Engineer: How does an antibody grip a surface where charged side chains crowd around exposed hydrophobic ones? Covering the greasy spots also strips water from the neighboring charges. That is the problem on this helix-and-strand face of a UPF0033 domain-containing protein.

The target sequence is: MKADKKINIKGLVCPYTFVKAKLAVEDMEVGQVLEILLDYEEALRSIPKSMEDHGQKVLKVEKINDTDWILVIRKEKE

The starting antibody Fv is: VH: QVQLQESGPGLVKPSQTLSLTCSFSGFSLSNNEYQDGWIRQPSGKGLEWLAYIFLDLIINYNPSLKSRLTISKDTSKNQVSLKITSVTAADTAVYFCARARDYYFVYWGQGTLVTVSS VL: DIQMTQSTSSLSASVGDRVTITCRASQRIGNELAWYQQKPGKAVKLLIYYASSLQSGVPSRFSGSGSGTDYTLTISSLQQEDFATYFCQQDFSSHPTFGQGTKLEIK

Predicted starting complex, target first:
Amino acid sequence: MKADKKINIKGLVCPYTFVKAKLAVEDMEVGQVLEILLDYEEALRSIPKSMEDHGQKVLKVEKINDTDWILVIRKEKE
Amino acid sequence: QVQLQESGPGLVKPSQTLSLTCSFSGFSLSNNEYQDGWIRQPSGKGLEWLAYIFLDLIINYNPSLKSRLTISKDTSKNQVSLKITSVTAADTAVYFCARARDYYFVYWGQGTLVTVSS
Amino acid sequence: DIQMTQSTSSLSASVGDRVTITCRASQRIGNELAWYQQKPGKAVKLLIYYASSLQSGVPSRFSGSGSGTDYTLTISSLQQEDFATYFCQQDFSSHPTFGQGTKLEIK
Repeated sequence: MKADKKINIKGLVCPYTFVKAKLAVEDMEVGQVLEILLDYEEALRSIPKSMEDHGQKVLKVEKINDTDWILVIRKEKE
Repeated sequence: QVQLQESGPGLVKPSQTLSLTCSFSGFSLSNNEYQDGWIRQPSGKGLEWLAYIFLDLIINYNPSLKSRLTISKDTSKNQVSLKITSVTAADTAVYFCARARDYYFVYWGQGTLVTVSS
Repeated sequence: DIQMTQSTSSLSASVGDRVTITCRASQRIGNELAWYQQKPGKAVKLLIYYASSLQSGVPSRFSGSGSGTDYTLTISSLQQEDFATYFCQQDFSSHPTFGQGTKLEIK
């Protein structure tokens, strides 16, 4: 899956993880795909839920090692 | 290795609540990568998606049935459950539980028939 | 929601035939489409995902193609075990929907 935008939020904690993800989506066009690299487990609960609540679609959540995750989101709404 | 098994009542009377349970073996429901849910098939008809749960907190329901559906997950029992309230004969179907990766249903149970009849 | 239409409800064919089954979406779905096989008494089996990707363990005689709103499943040389009902499914939206199915029968 090809991402139109990638952000790395490793080392960040709430609320900075959420704010950075939200701002990234706001800068995108509808239909574009955002890839997020993260290592903060609470962000796996908050970012996907918030994105879905605001009408975006979480395409994938994938663990890539003991600590790191990739979260893939498609912007569906302005 | 991954196995899903539906358990249900077989026969339910109209207006009652239908309760279904899916038991998973071969992996833990605490996994964050999958959507787990339910699909039904009335006799001689097509497949109708009902609900899924993803990341414990993301729950989506078929919009035409949403007011009657509740999906839940119990990670300690490795079970996903579905309730359908106020059933009618139209709810007679084979009910499948399924696990999806990236919203493609890779693992399916064998299905359990539920008949709604007086 | 997105409607998936399989215009042919049943199709007769012989072992060895090349078979195509079609599926049309009510809007563009960006190749977010799967094909499933259903046989009586057996678990439903995923064949194809993302329109053309072959699921692990599925014979190479199965292939998927298409884009936009029009998608096809092809069986290049039909085997006895391939007589079944085939469904397409979109996952573009948060509400998956299936086609009504195409039953493949022995001629």

Analyst: Every structure and binding effect here is computed, not measured. H: and L: mark the antibody's heavy and light chains, target residues have no prefix, and numbering is sequential along each chain. Each variant is compared with its parent, the best design so far.

Engineer: H:Asp102, in CDR-H3, lies against Lys60 and forms a salt bridge with it. What affinity change is expected for H:Asp102Tyr?

Analyst: A large predicted decrease, with no reliable bound structure. Tyrosine probably leaves the lysine without a countercharge.

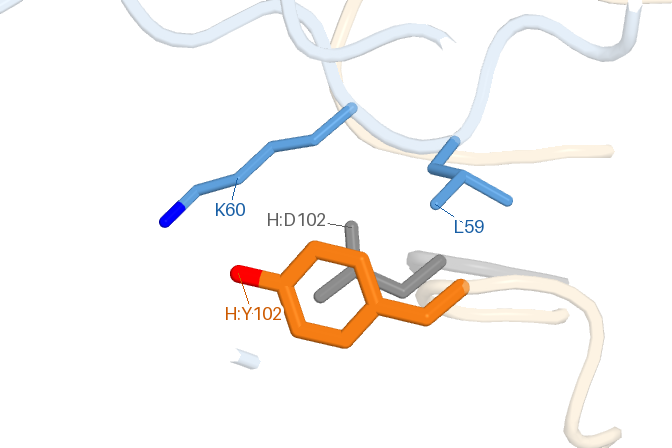
H:Asp102Tyr beside Leu59 and Lys60, with the old side chain gray, the new one orange and target residues blue. Each close-up shows one of several predicted models, with close polar atoms joined by dashes; the text follows the consensus of the predictions, so the two can differ.

Engineer: H:Tyr103 rests on Lys57, Val58 and Leu59 and hydrogen-bonds to the Val58 backbone. Which binds more strongly, H:Tyr103Leu or the parent?

Analyst: The parent, by a wide predicted margin. The variant cannot be placed confidently, perhaps because leucine lacks both the broad ring and the hydroxyl.

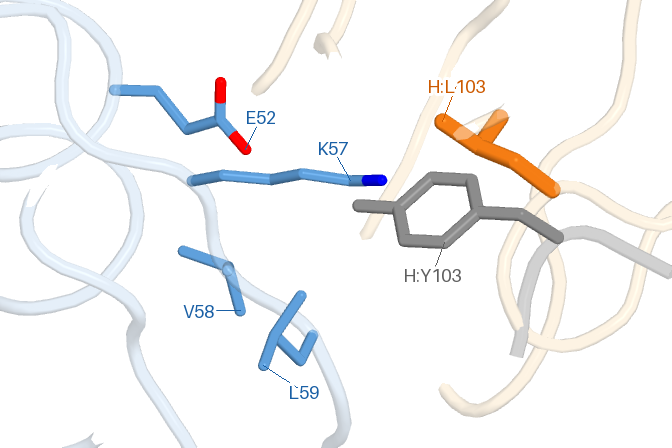
H:Tyr103Leu with Glu52, Lys57, Val58 and Leu59.

Engineer: L:Phe92, in CDR-L3, leans on Arg74 while its backbone hydrogen-bonds to Lys57 and Arg74. What does L:Phe92Asp do to affinity, together with H:Asp102Gln at the Lys60 bridge?

Analyst: It lowers predicted affinity sharply, leaving no convincing complex. Losing either the ring or the bridge could be responsible.

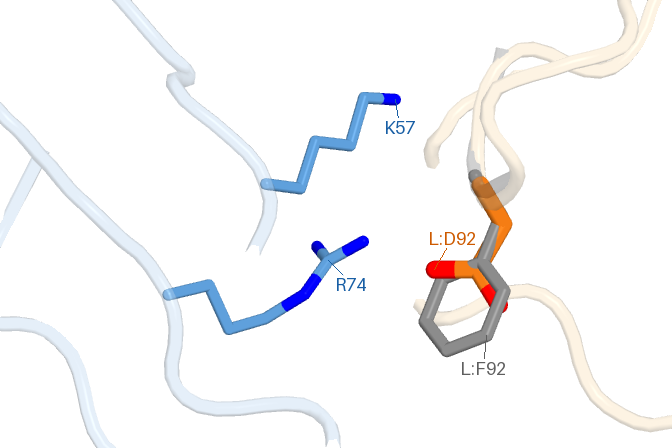
L:Phe92Asp laid onto the parent's pose, beside Lys57 and Arg74.

Engineer: In CDR-H2, H:Leu57 contacts Arg45 and H:Asn60 grazes Glu52. Could H:Leu57Val with H:Asn60Lys give a tighter hold?

Analyst: Yes, the modelled hold is tighter, and this becomes the parent. H:Val57 meets Lys49 through packing and a backbone hydrogen bond, while H:Lys60 forms a salt bridge with Glu52. That charge pair is a plausible cause, though neither substitution is tested alone.

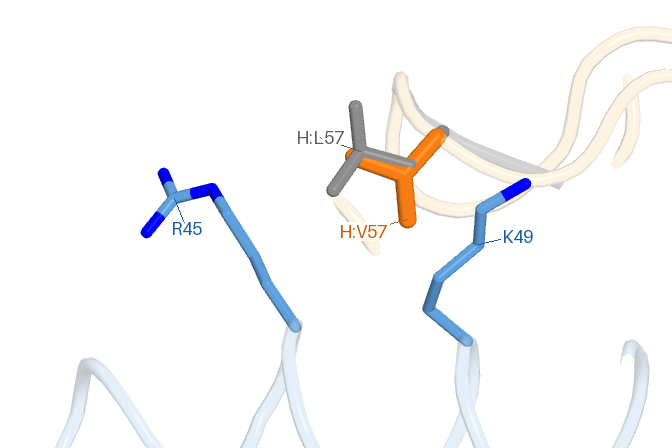
H:Leu57Val with Arg45 and Lys49.

Engineer: L:Glu32, in CDR-L1, now pairs with Lys57 and Arg74. True or false: L:Glu32Tyr changes binding very little.

Analyst: False; predicted binding deteriorates greatly, and no dependable pose emerges. These basic residues seem to need an acidic partner.

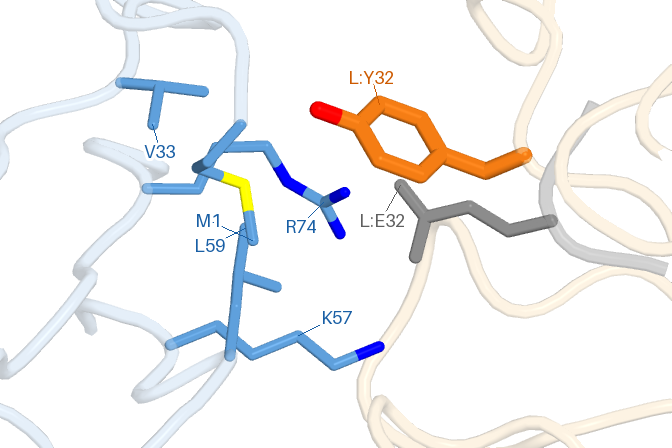
L:Glu32Tyr with target residues including Lys57, Leu59 and Arg74.

Engineer: H:Ile58 sits against Pro48 and Glu52 on the helix. What should we expect from H:Ile58Tyr plus L:Phe92Gln, which replaces the ring on Arg74?

Analyst: A steep decrease in computed affinity, without a trustworthy structure. Tyrosine may crowd the helix, or glutamine may cover the arginine poorly.

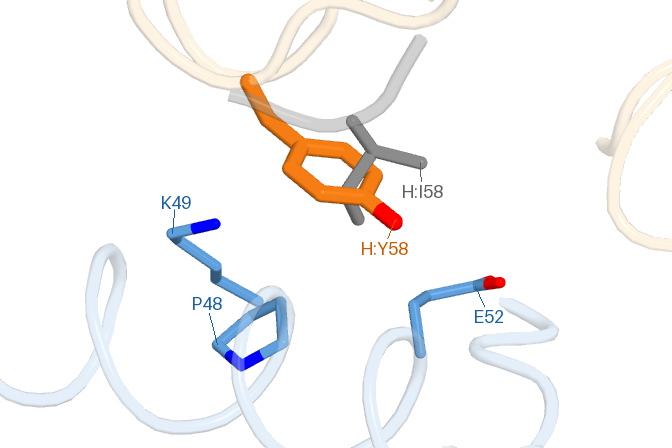
H:Ile58Tyr with Pro48, Lys49 and Glu52.

Engineer: H:Glu33, in CDR-H1, hydrogen-bonds to the Lys63 backbone, and H:Leu55 covers Pro48 and Val61. How does H:Glu33Asp with H:Leu55Tyr rank against the parent?

Analyst: The parent is predicted to bind far more strongly. The aspartate bonds instead to Lys60 and the Val61 backbone, and the tyrosine adds packing on Leu44 and a hydrogen bond to its backbone. H:Ile58 gains contact with Val58 as H:Tyr103 loses its packing there, and H:Val57 loses its bond to Lys49. The new contacts may come at the expense of the overall fit.

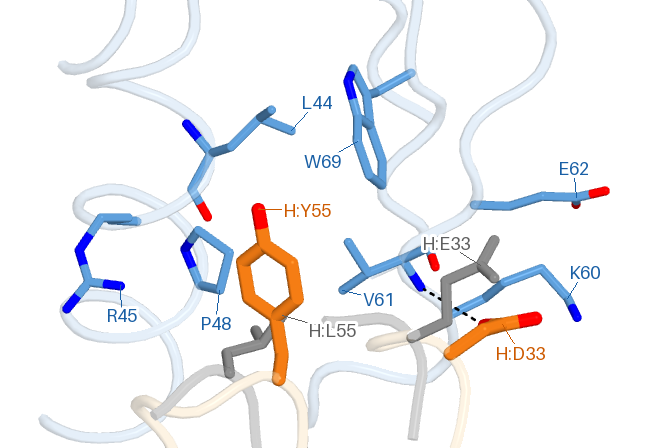
H:Leu55Tyr and H:Glu33Asp with target residues including Leu44, Pro48, Lys60 and Val61.

Engineer: L:Gly30 in CDR-L1 and L:Tyr50 in CDR-L2 make no lasting target contact. What do L:Gly30Asn and L:Tyr50Met together do to affinity?

Analyst: They raise predicted affinity, and both carry forward. L:Asn30 only brushes Met1 and Arg74, and L:Met50 has no steady partner. H:Asn32 gains contacts with Arg45 and Trp69, while the H:Val57 bond to Lys49 and the L:Glu32 bridge to Lys57 disappear. These contacts do not clearly explain the gain.

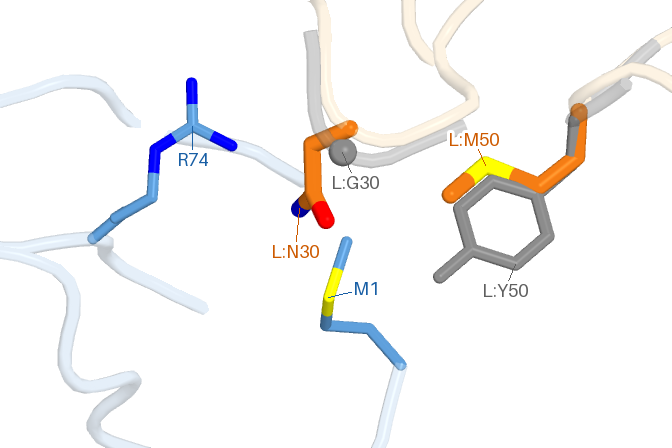
L:Gly30Asn and L:Tyr50Met with Met1 and Arg74.

Engineer: H:Ile58 touches Pro48, Lys49 and Glu52, while L:Ser94 skims Glu52 and Lys57. Could H:Ile58Leu with L:Ser94Ala tighten the hold?

Analyst: No, the predicted hold stays similar, so the parent stays. Leucine keeps those contacts and adds Val58, while alanine makes no stable contact. Both conservative changes appear tolerated.

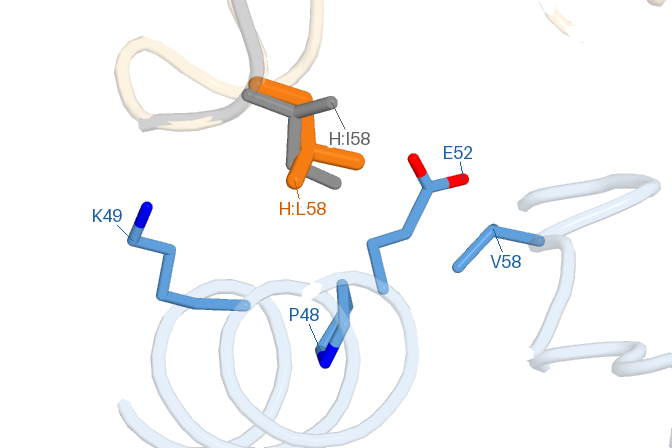
H:Ile58Leu with Pro48, Lys49, Glu52 and Val58.

Engineer: Besides covering Pro48 and Val61, H:Leu55 now hydrogen-bonds through its backbone to Arg45. True or false: H:Leu55Gln changes binding very little.

Analyst: False; computed binding deteriorates severely. Glutamine still reaches Pro48 and Val61, but the Arg45 bond goes, and H:Asn32 loses Arg45 and Trp69. A polar amide probably suits this nonpolar patch poorly.

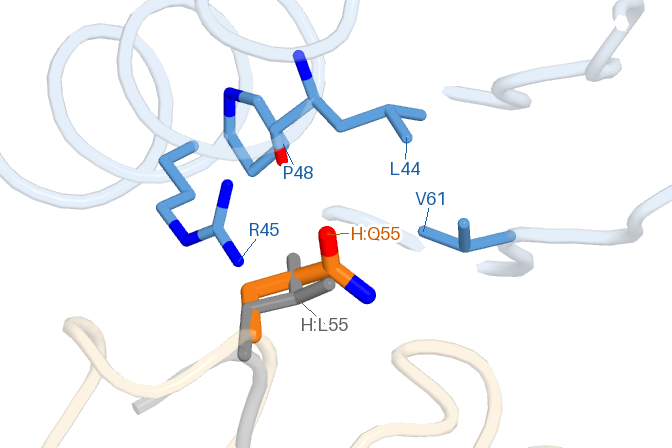
H:Leu55Gln with Leu44, Arg45, Pro48 and Val61.

Engineer: The L:Asp91 backbone hydrogen-bonds to Lys57. What change is expected from L:Asp91Gln plus H:Leu55Thr, over Pro48 and Val61?

Analyst: A decrease in predicted affinity. Glutamine adds a hydrogen bond to Lys57, but threonine hardly reaches its patch. H:Asp56 loses its salt bridge to Arg45, and H:Asn32 loses Arg45 and Trp69. Threonine may be too short, though its effect is not isolated.

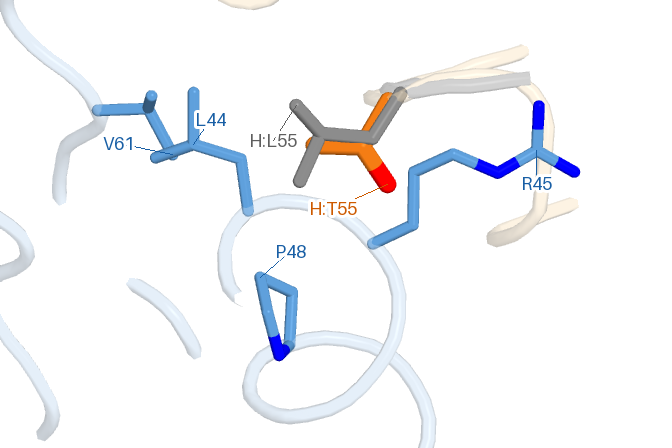
H:Leu55Thr with Leu44, Arg45, Pro48 and Val61.

Engineer: H:Glu33 lies along Val61 and Glu62, bonded to the Lys63 backbone, and H:Tyr103 spans Lys57 to Leu59. Which binds more strongly, H:Glu33Asp with H:Tyr103Leu or the parent?

Analyst: The parent is predicted to be much stronger, and the variant's placement is uncertain. H:Tyr103Leu was already damaging alone, so it could account for this.

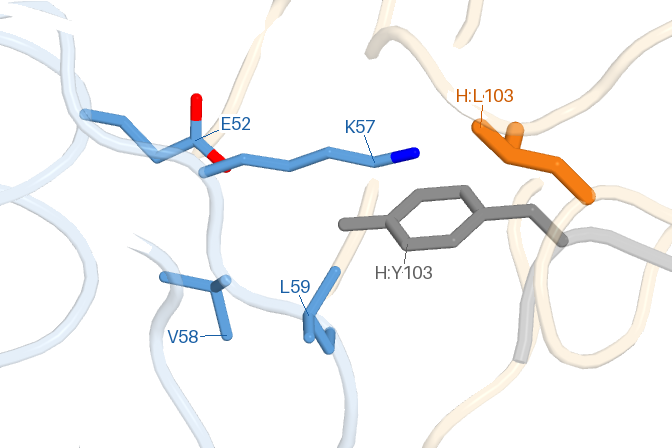
H:Tyr103Leu beside Glu52, Lys57, Val58 and Leu59.

Engineer: H:Asn32 nestles against Leu44 and Trp69 and hydrogen-bonds to Arg45. What does H:Asn32Gln do alongside L:Ser94Asp, at the serine skimming Glu52 and Lys57?

Analyst: The pair lowers modelled affinity. Glutamine keeps the packing but bonds to Glu41 instead, and H:Leu55 loses its Arg45 bond. L:Asp94 sits near Glu52, so repulsion may also contribute.

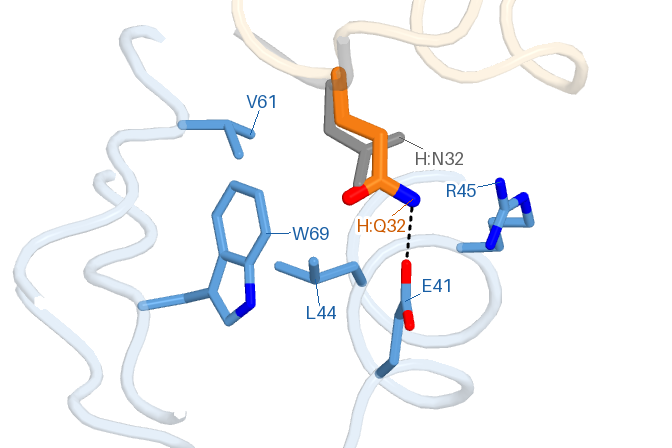
H:Asn32Gln with Glu41, Leu44, Arg45, Val61 and Trp69.

Engineer: Could H:Asn32Gly with H:Glu33Asp give a tighter hold? They shorten the residues touching Trp69 and Lys63, respectively.

Analyst: No, a looser hold is predicted. Glycine makes no steady contact, aspartate keeps only Val61, and H:Leu55 loses its Arg45 bond. Lost reach apparently outweighs a restored bridge from L:Glu32 to Lys57 and relief of the like-charge approach between H:Arg101 and Lys60.

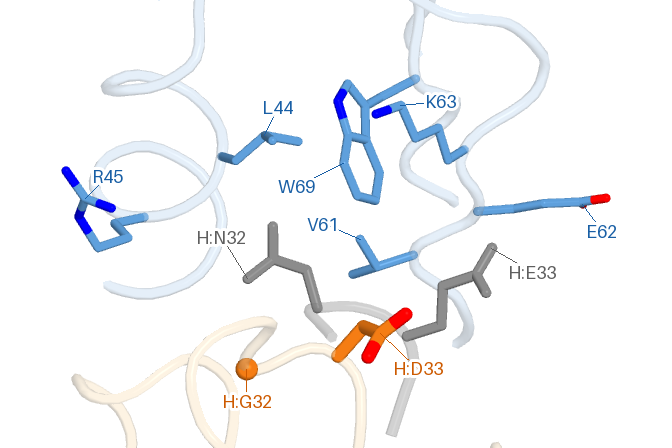
H:Glu33Asp and H:Asn32Gly with target residues including Arg45, Val61, Lys63 and Trp69.

Engineer: H:Asn32 and H:Leu55 both hydrogen-bond to Arg45. True or false: H:Asn32Asp with H:Leu55Tyr changes binding very little.

Analyst: False; predicted binding is far weaker, with no credible bound arrangement. Burying a charge beside Leu44 and Trp69 could be costly, as could fitting a bulky ring over Pro48.

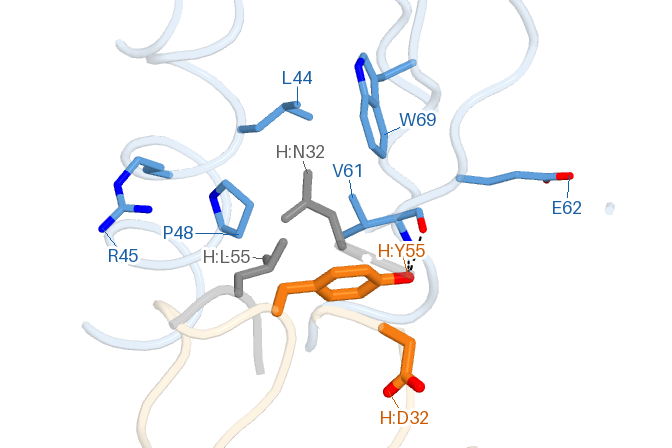
H:Leu55Tyr and H:Asn32Asp with target residues including Leu44, Arg45, Pro48 and Trp69.

Engineer: What affinity change is expected from H:Asn32Leu alone, where asparagine meets Leu44, Arg45 and Trp69?

Analyst: None to speak of in the prediction, so the parent stays. Leucine lies against Arg45 and Trp69, and that packing may offset the lost hydrogen bonds from H:Asn32 and H:Leu55 to Arg45.

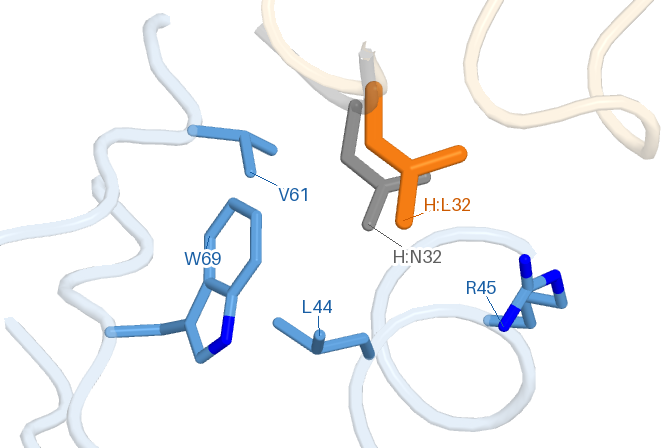
H:Asn32Leu with Leu44, Arg45, Val61 and Trp69.

Engineer: How does H:Asn32Thr with H:Glu33Tyr rank? It replaces that same asparagine and the glutamate bonded to the Lys63 backbone.

Analyst: The parent is expected to bind more strongly. Tyrosine contacts Val61, Lys63 and Trp69, hydrogen-bonding to the tryptophan instead of the backbone, while threonine has no steady partner. L:Glu32 regains Lys57, but H:Leu55 loses its Arg45 bond. The ring's contacts seemingly cannot repay the losses.

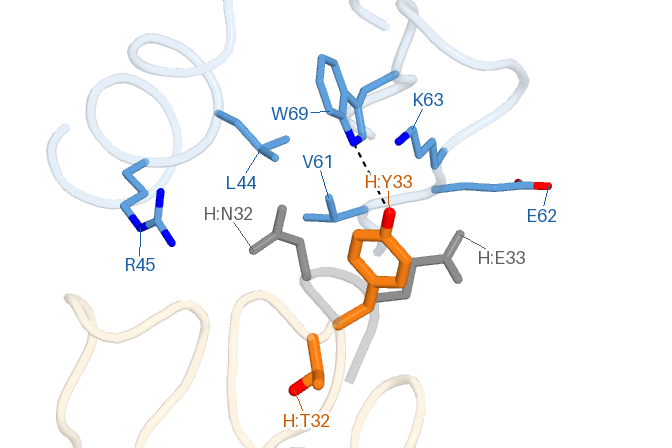
H:Glu33Tyr and H:Asn32Thr with target residues including Arg45, Val61, Lys63 and Trp69.

Engineer: L:Asp91, in CDR-L3, holds Lys57 through a backbone hydrogen bond. What does L:Asp91Ser do to affinity?

Analyst: It raises predicted affinity and is kept. Serine makes the same backbone bond, so the contacts do not explain the gain. Perhaps it avoids the cost of burying a carboxylate that forms no salt bridge with the target.

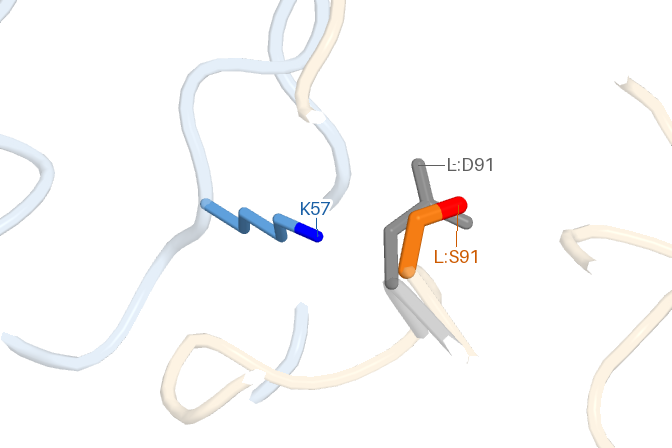
L:Asp91Ser beside Lys57.

Engineer: Which design is best overall?

Analyst: The one carrying H:Leu57Val, H:Asn60Lys, L:Gly30Asn, L:Tyr50Met and L:Asp91Ser. It is predicted to bind far better than the start, with a confidently modelled interface.

Its sequence is: VH: QVQLQESGPGLVKPSQTLSLTCSFSGFSLSNNEYQDGWIRQPSGKGLEWLAYIFLDVIIKYNPSLKSRLTISKDTSKNQVSLKITSVTAADTAVYFCARARDYYFVYWGQGTLVTVSS VL: DIQMTQSTSSLSASVGDRVTITCRASQRINNELAWYQQKPGKAVKLLIYMASSLQSGVPSRFSGSGSGTDYTLTISSLQQEDFATYFCQQSFSSHPTFGQGTKLEIK

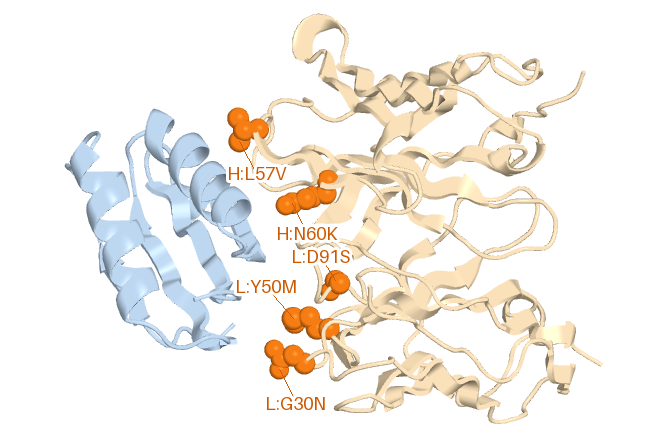
The whole final complex, with the target pale blue, the binder pale orange and side chains that differ from the start as orange spheres.

Engineer: What does this target want from a binder?

Analyst: The predictions favor matched charges: H:Asp102 at Lys60, L:Glu32 at Arg74, H:Asp56 at Arg45 and H:Lys60 at Glu52, with single substitutions supporting only the first two. They also favor an aromatic H:Tyr103 along Lys57 to Leu59 and a medium aliphatic H:Leu55 over Pro48 and Val61. H:Phe54, never varied, covers Val58 and Val61, while isoleucine or leucine suits H:58 against the helix.

Around that core, they favor a glutamate at H:33 that reaches the Lys63 backbone, and asparagine or leucine at H:32 against Trp69. The backbone from L:91 to L:93 holds Lys57, with a small neutral serine preferred at L:91 and the L:Phe92 ring on Arg74.

They argue against trading H:Asp102 or L:Glu32 for tyrosine, removing the H:Tyr103 ring or making H:55 polar. With less certainty, since these changes came in pairs, they also disfavor bulky rings at H:55 or H:58, a shorter acid at H:33 and an acid next to Glu52.